# Reshaping a Helical Minibinder Against a Bacterial ATPase

The target was an ATPase from Pseudomonadaceae; the chain modelled may be one domain of it. The binder was a 90-residue minibinder.

Target sequence: MKIERFEDLIDWTRDTHNLLARCMARCSDKHEETRAKWLLVYIADHERALAETIDKIEKHADPKALHTWIYDYLARNPVLRNQACKSYDTMTVEEISLDIFLTHNQVIDLYRSLARRAEIDGARELAEDLLRLEEHETMRLAQQVNRIHEM

Starting binder sequence: NKEEEEEFEMRYYYLLFRLKTTLEEIKEAKENKKKGSIVYDFFYEQLVKEFKSALKQAFSLLDENNFDSDKKKKKVKKVEKKFEELVKKQ

Two binder helices made the contacts. On helix 1, binder residues M10, R11 and Y14 lay against target residues W38, I148 and M151, while F17 reached Q144 and R147. On helix 2, V39 and F42 covered the target's I57, with F42 also touching K56 and H60. Charge framed this core: the binder's E25 and E50 paired with the target's R140, and its E45 with K56.

Each mutant below was built on the best design so far, called the parent sequence. Structures and outcomes alike were computed, and no experiment stands behind them.

## A54→V

Curator note: with A54→V in place, the binder plausibly bound the target about the same, by prediction. The parent sequence was kept. A54, on helix 2, had no steady contact with the target, and neither did the valine. The model did lose the hydrogen bonds from the binder's Q46 to the target's T53 and E137, yet the ranking hardly moved, which the contacts don't explain.

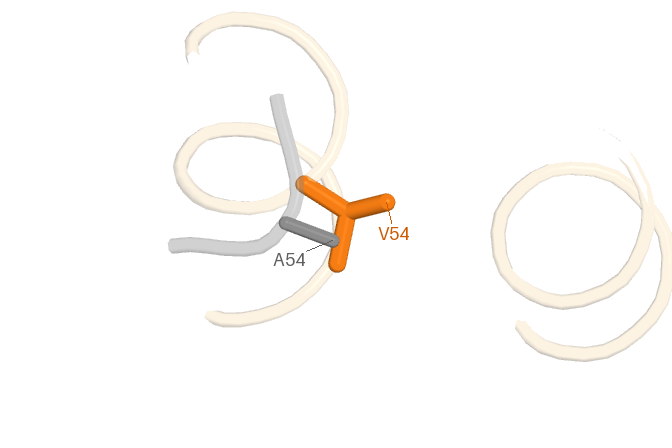
Close-up of A54→V, with the old side chain in gray and the new one in orange; target residues would be blue, but none is close enough to be drawn. These views use one predicted model apiece and draw its polar contacts as dashes; the text goes by what most predictions agree on, which may be fewer bonds.

## F42→R

Next to the parent sequence, the F42→R mutant was predicted to bind the target far worse, so it was dropped. F42 sat on helix 2 against the target's K56, I57 and H60. The arginine mutant gave no pose reliable enough to read new contacts from. A likely reason is that arginine gave up a greasy aromatic surface and brought a positive charge up to K56, which is also positive.

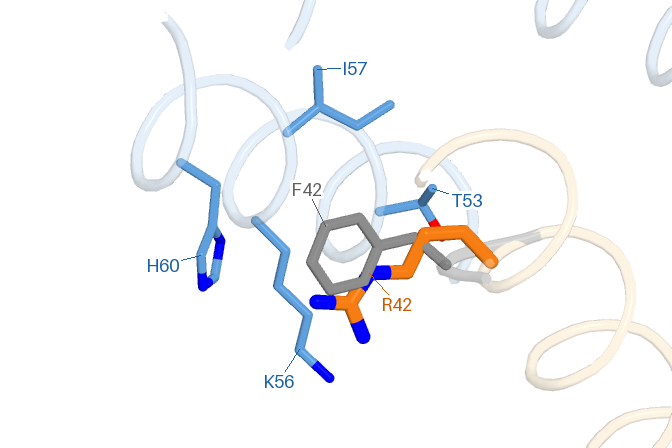
Close-up of F42→R beside target residues T53, K56, I57 and H60.

## E25→K + Q57→A

The binder was changed by E25→K and Q57→A together. What followed for predicted binding was severe impairment, and the parent sequence stood. E25, on helix 1, had formed a salt bridge with the target's R140; Q57, on helix 2, only grazed D45. The model was too uncertain to show what replaced these contacts. Lysine would set like charges against each other at R140, a plausible cause, though the pair was not tested apart here.

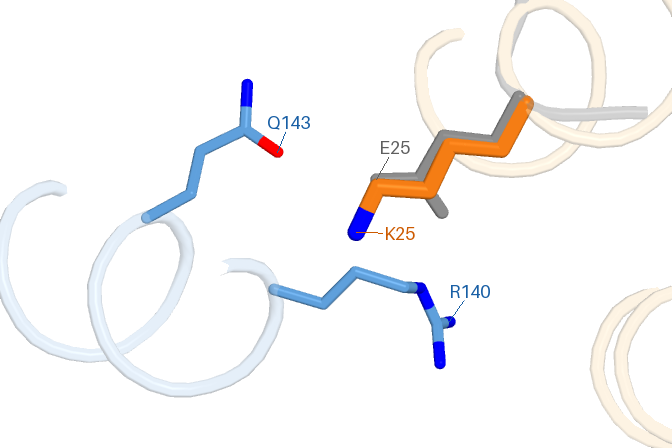
Close-up of E25→K, laid onto the earlier design's pose, beside target residues R140 and Q143.

## E7→R

With E7→R, the predicted affinity of the binder for the target fell steeply, and the substitution was not kept. E7, near the start of helix 1, had rested against the target's T34. No trustworthy placement emerged for the arginine. The swap reversed the charge close to R35, T34's neighbor in the target chain, so repulsion may have contributed.

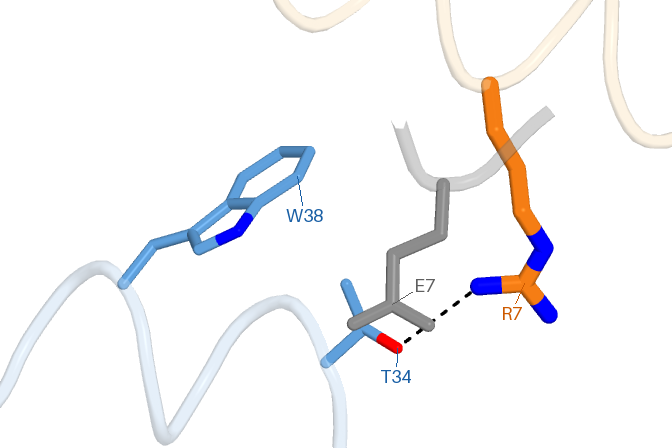
Close-up of E7→R beside target residues T34 and W38.

## E50→T

With E50→T, the overall complex seemed more loosely bound in the prediction, and the parent sequence remained in place. On helix 2, E50 had touched the target's A49 and formed a salt bridge with R140, despite lying near the like-charged E137. Threonine's own contacts could not be read with confidence. Being uncharged, it cannot form that salt bridge, which probably outweighed any relief from E137.

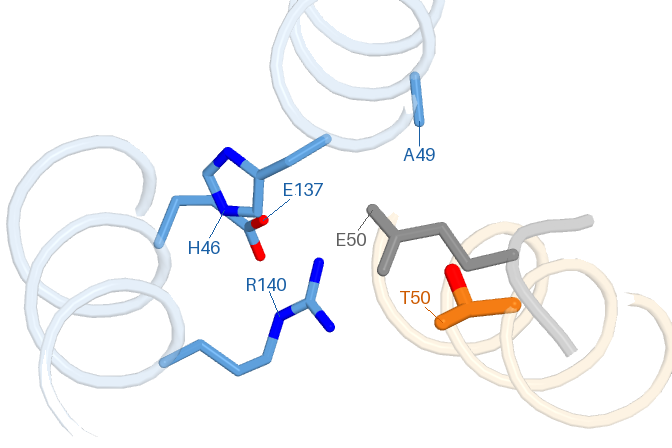
Close-up of E50→T beside target residues H46, A49, E137 and R140.

## R18→D

Curator note: with R18→D in place, the binder plausibly bound the target better, by prediction, and this mutant became the new parent sequence. R18, on helix 1, had lain against the target's Y42. The aspartate instead touched Q144 and hydrogen-bonded to it. Elsewhere, the binder's S37 gained a hydrogen bond to the target's D129, while T21 lost one to Q144 and E25 lost its salt bridge with R140. Removing a positive charge from a site that also holds R140 and R147 may have helped.

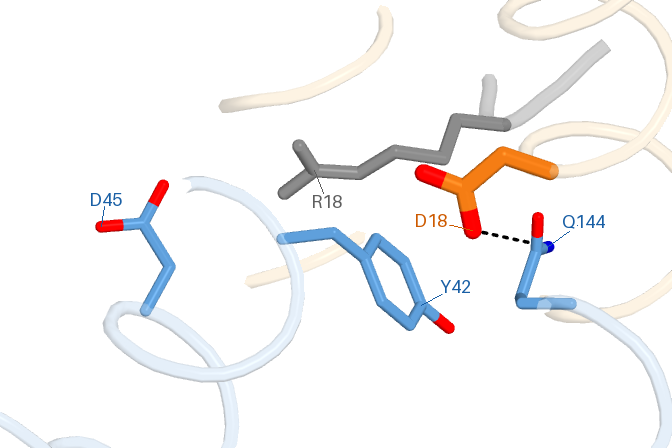
Close-up of R18→D beside target residues Y42, D45 and Q144.

## R11→F + F43→H

Next to the parent sequence, the mutant carrying R11→F and F43→H was predicted to bind the target better, and both substitutions were carried forward. On helix 1, R11 had touched only the target's W38; F11 covered W38 and T34. On helix 2, H43 kept F43's contacts with L133 and H136 and exchanged packing on E137 for a hydrogen bond to it. An aromatic ring suits W38, and a polar ring suits E137, but the gain cannot be divided between them.

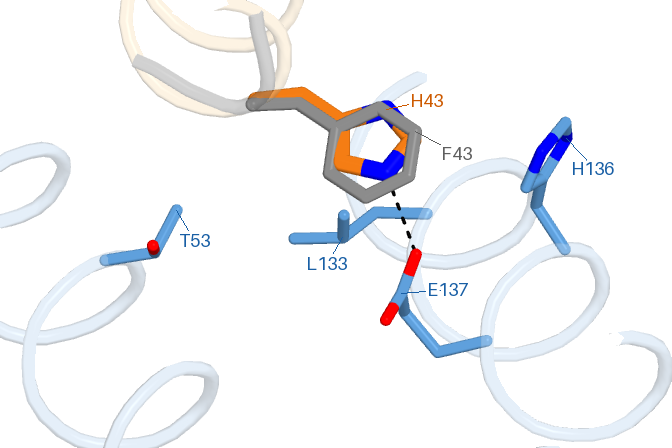
Close-up of F43→H beside target residues T53, L133, H136 and E137.

## F11→W + E45→Y

The binder was changed by F11→W and E45→Y. What followed for predicted binding was impairment, so the parent sequence was retained. Tryptophan on helix 1 still covered the target's T34 and W38. On helix 2, though, tyrosine lost E45's salt bridge with K56 and found no steady contact of its own. That lost charge pairing is the clearest suspect, although the larger ring at position 11 was never tested alone.

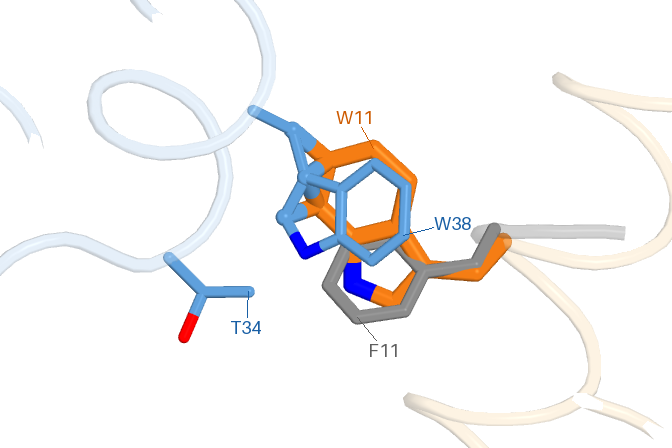
Close-up of F11→W beside target residues T34 and W38.

## D18→A + F42→M

With D18→A and F42→M, the predicted affinity of the binder for the target stayed about where it was, and neither substitution was adopted. In the current parent, D18 only brushed the target's Y42 and Q144; with alanine there, the binder's backbone hydrogen-bonded to Q144. M42 kept K56 and I57 but let go of H60. Methionine is still nonpolar, which may be why the pair was tolerated, though a small gain at one site could have masked a small loss at the other.

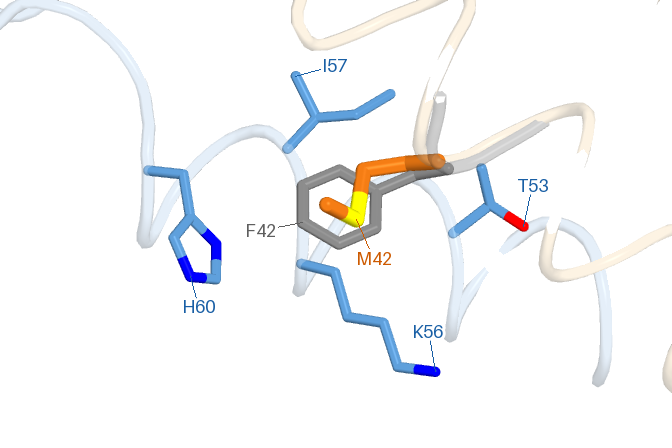
Close-up of F42→M beside target residues T53, K56, I57 and H60.

## D18→P

With D18→P, the overall complex seemed more loosely bound in the prediction, and the aspartate was kept. Proline did touch the target's Y42, but F11 lost W38 and E7 lost T34, both further up helix 1. Proline fits poorly inside a helix, so a disturbed helix 1 is a reasonable explanation.

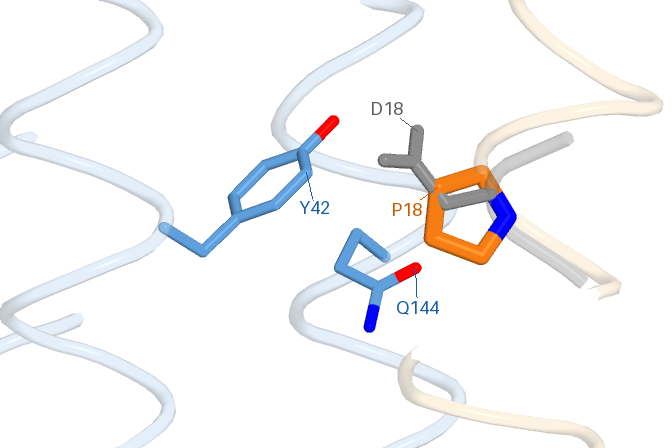
Close-up of D18→P beside target residues Y42 and Q144.

## Q57→K

Curator note: with Q57→K in place, the binder plausibly bound the target about the same, by prediction, and the parent sequence was left unchanged. The glutamine on helix 2 had barely met the target's D45, whereas lysine formed a salt bridge with it. The opposite charges match, yet the new pairing brought no predicted benefit. Perhaps it lay too far from the core to matter, but the contacts don't settle this.

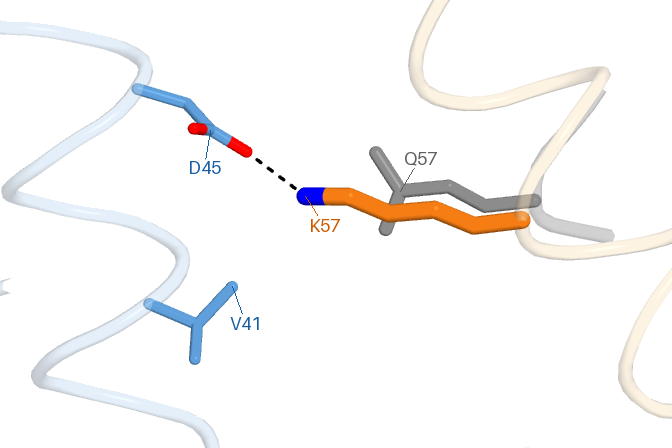
Close-up of Q57→K beside target residues V41 and D45.

## Y14→M + V39→H

Next to the parent sequence, the mutant with Y14→M and V39→H was predicted to bind the target far worse, and it was set aside. Y14, on helix 1, had touched the target's W38, R147, I148 and M151; methionine kept only I148, and the backbone hydrogen bond to Q144 vanished. On helix 2, H39 held D129 but lost I57 and L133. Losing an aromatic ring and a nonpolar side chain together plausibly hollowed out the core, with the shares unknown.

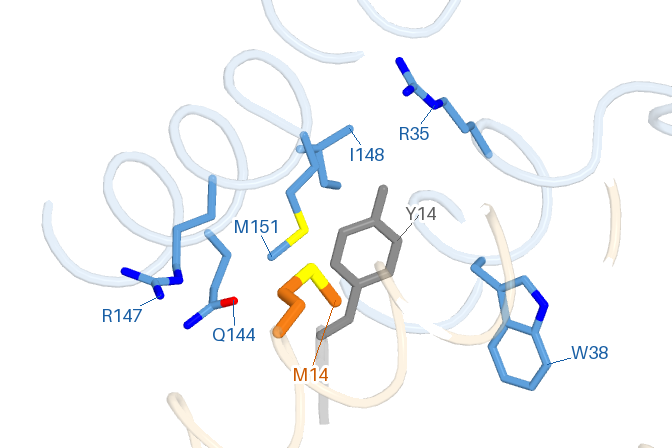
Close-up of Y14→M beside target residues R35, W38, Q144, R147, I148 and M151.

## L47→Y + E50→W

The binder was changed by L47→Y and E50→W, both on helix 2. What followed for predicted binding was severe impairment, and the parent sequence held its place. The new rings made plenty of contacts: Y47 hydrogen-bonded to the target's H136 and E137, and W50 spread over Y42, D45, H46, A49 and R140. What disappeared was E50's salt bridge with R140. Extra surface apparently did not make up for that lost charge, though the two substitutions were not separated.

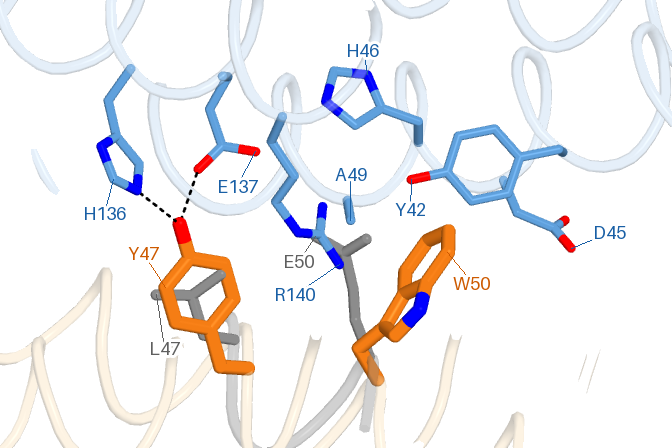
Close-up of L47→Y and E50→W beside target residues Y42, D45, H46, A49, H136, E137 and R140.

## F42→M + L47→F

With F42→M and L47→F, the predicted affinity of the binder for the target fell, and the parent sequence carried on. M42 again kept K56 and I57 without H60, while F47 touched R140 just as L47 had. The binder's I38 also lost the target's A61. Swapping an aromatic side chain for a flexible one at position 42 may have cost something, but the contacts don't show which substitution was responsible.

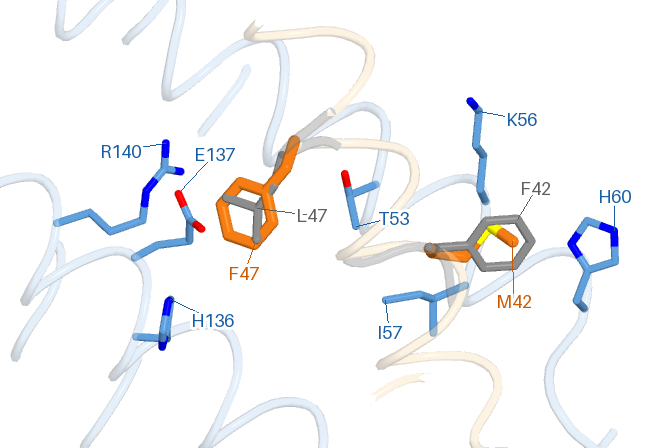
Close-up of F42→M and L47→F beside target residues T53, K56, I57, H60, H136, E137 and R140.

## V39→T + Q46→N

With V39→T and Q46→N, the overall complex seemed much more loosely bound in the prediction, so both were rejected. On helix 2, T39 gained a hydrogen bond to the target's D129 but lost L133. N46, one carbon shorter than glutamine, only skimmed A49 and T53 and lost the hydrogen bonds to T53 and E137. Less nonpolar surface and shorter reach may both have hurt; their shares are unknown.

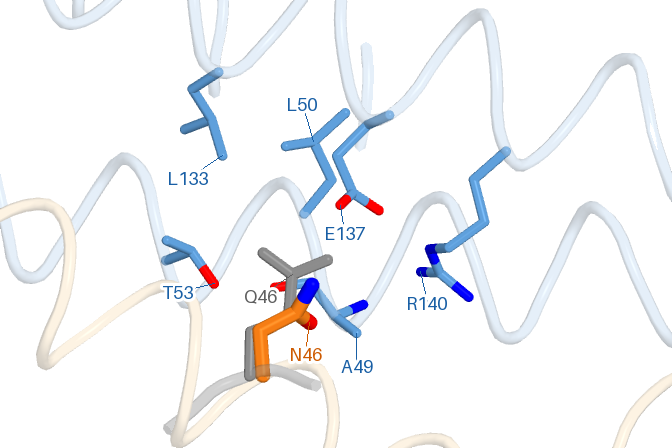
Close-up of Q46→N beside target residues A49, L50, T53, L133, E137 and R140.

## L47→V

Curator note: with L47→V in place, the binder plausibly bound the target about the same, by prediction, and the leucine stayed. L47 had lain against the target's R140 from helix 2; the smaller valine only brushed R140 and E137. The modest change in size seems to have mattered little here.

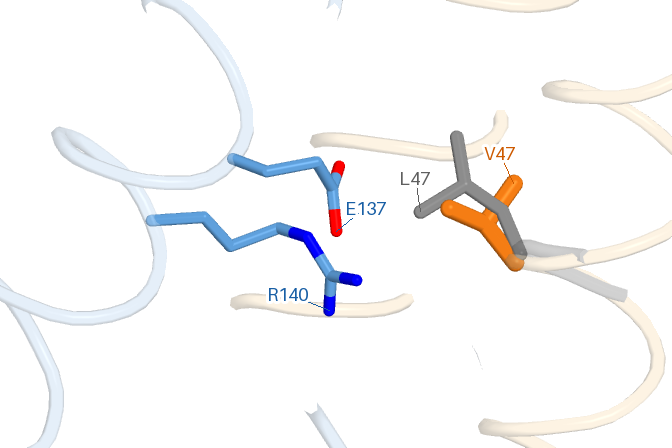
Close-up of L47→V beside target residues E137 and R140.

## L61→Y

Next to the parent sequence, the L61→Y mutant was predicted to bind the target better, and it became the new parent. L61, on helix 2, had made no steady contact; Y61 reached the target's W38. F11 also gained R35 and M151, although E7 lost T34. One aromatic ring meeting another is a plausible source of the gain.

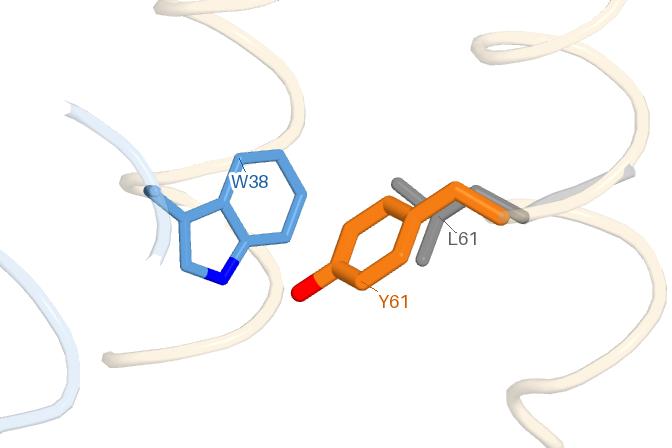
Close-up of L61→Y beside target residue W38.

## The final design

The last parent sequence was the best overall, and was predicted to bind far better than the start. It carried R11→F, R18→D, F43→H and L61→Y.

Final binder sequence: NKEEEEEFEMFYYYLLFDLKTTLEEIKEAKENKKKGSIVYDFHYEQLVKEFKSALKQAFSYLDENNFDSDKKKKKVKKVEKKFEELVKKQ

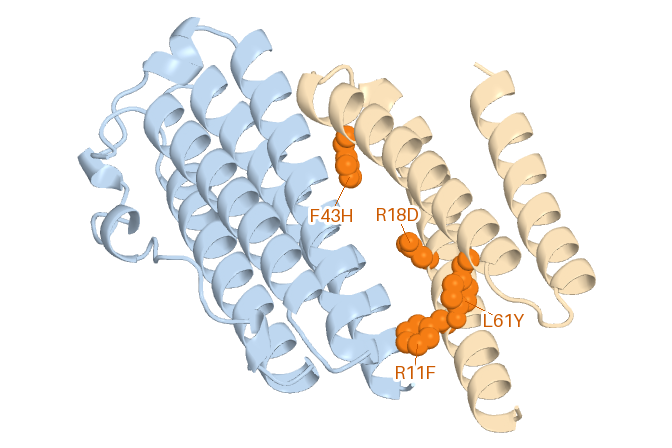
The whole final complex, with the target in pale blue, the binder in pale orange and the side chains that differ from the start as orange spheres.

## What this target wants from a binder

The predictions favored aromatic side chains around the target's W38. Y61 earned its place alone; F11 arrived with H43, so its own share is unknown. Y14 belongs to the same cluster, and losing it alongside V39 went badly.

Over I57, the predictions favored nonpolar side chains: valine at 39 and phenylalanine at 42. Methionine at 42 had mixed results in pairs, while arginine there was strongly disfavored.

Acids suited the target's basic residues. E50 and E25 face R140, and E45 faces K56; the evidence is cleanest for E50, which was replaced alone. Position 7 did not accept arginine. At position 18, aspartate was favored over arginine, and proline was best avoided.

Q46 is worth keeping, with some doubt: shortening it coincided with a large loss, yet its hydrogen bonds also vanished in the A54→V model at no clear cost. Positions 47, 54 and 57 tolerated L47→V, A54→V and Q57→K, so they look like poor places to seek large gains with similar changes. More contacts alone did not guarantee a better prediction; matching charge and polarity to the target mattered too.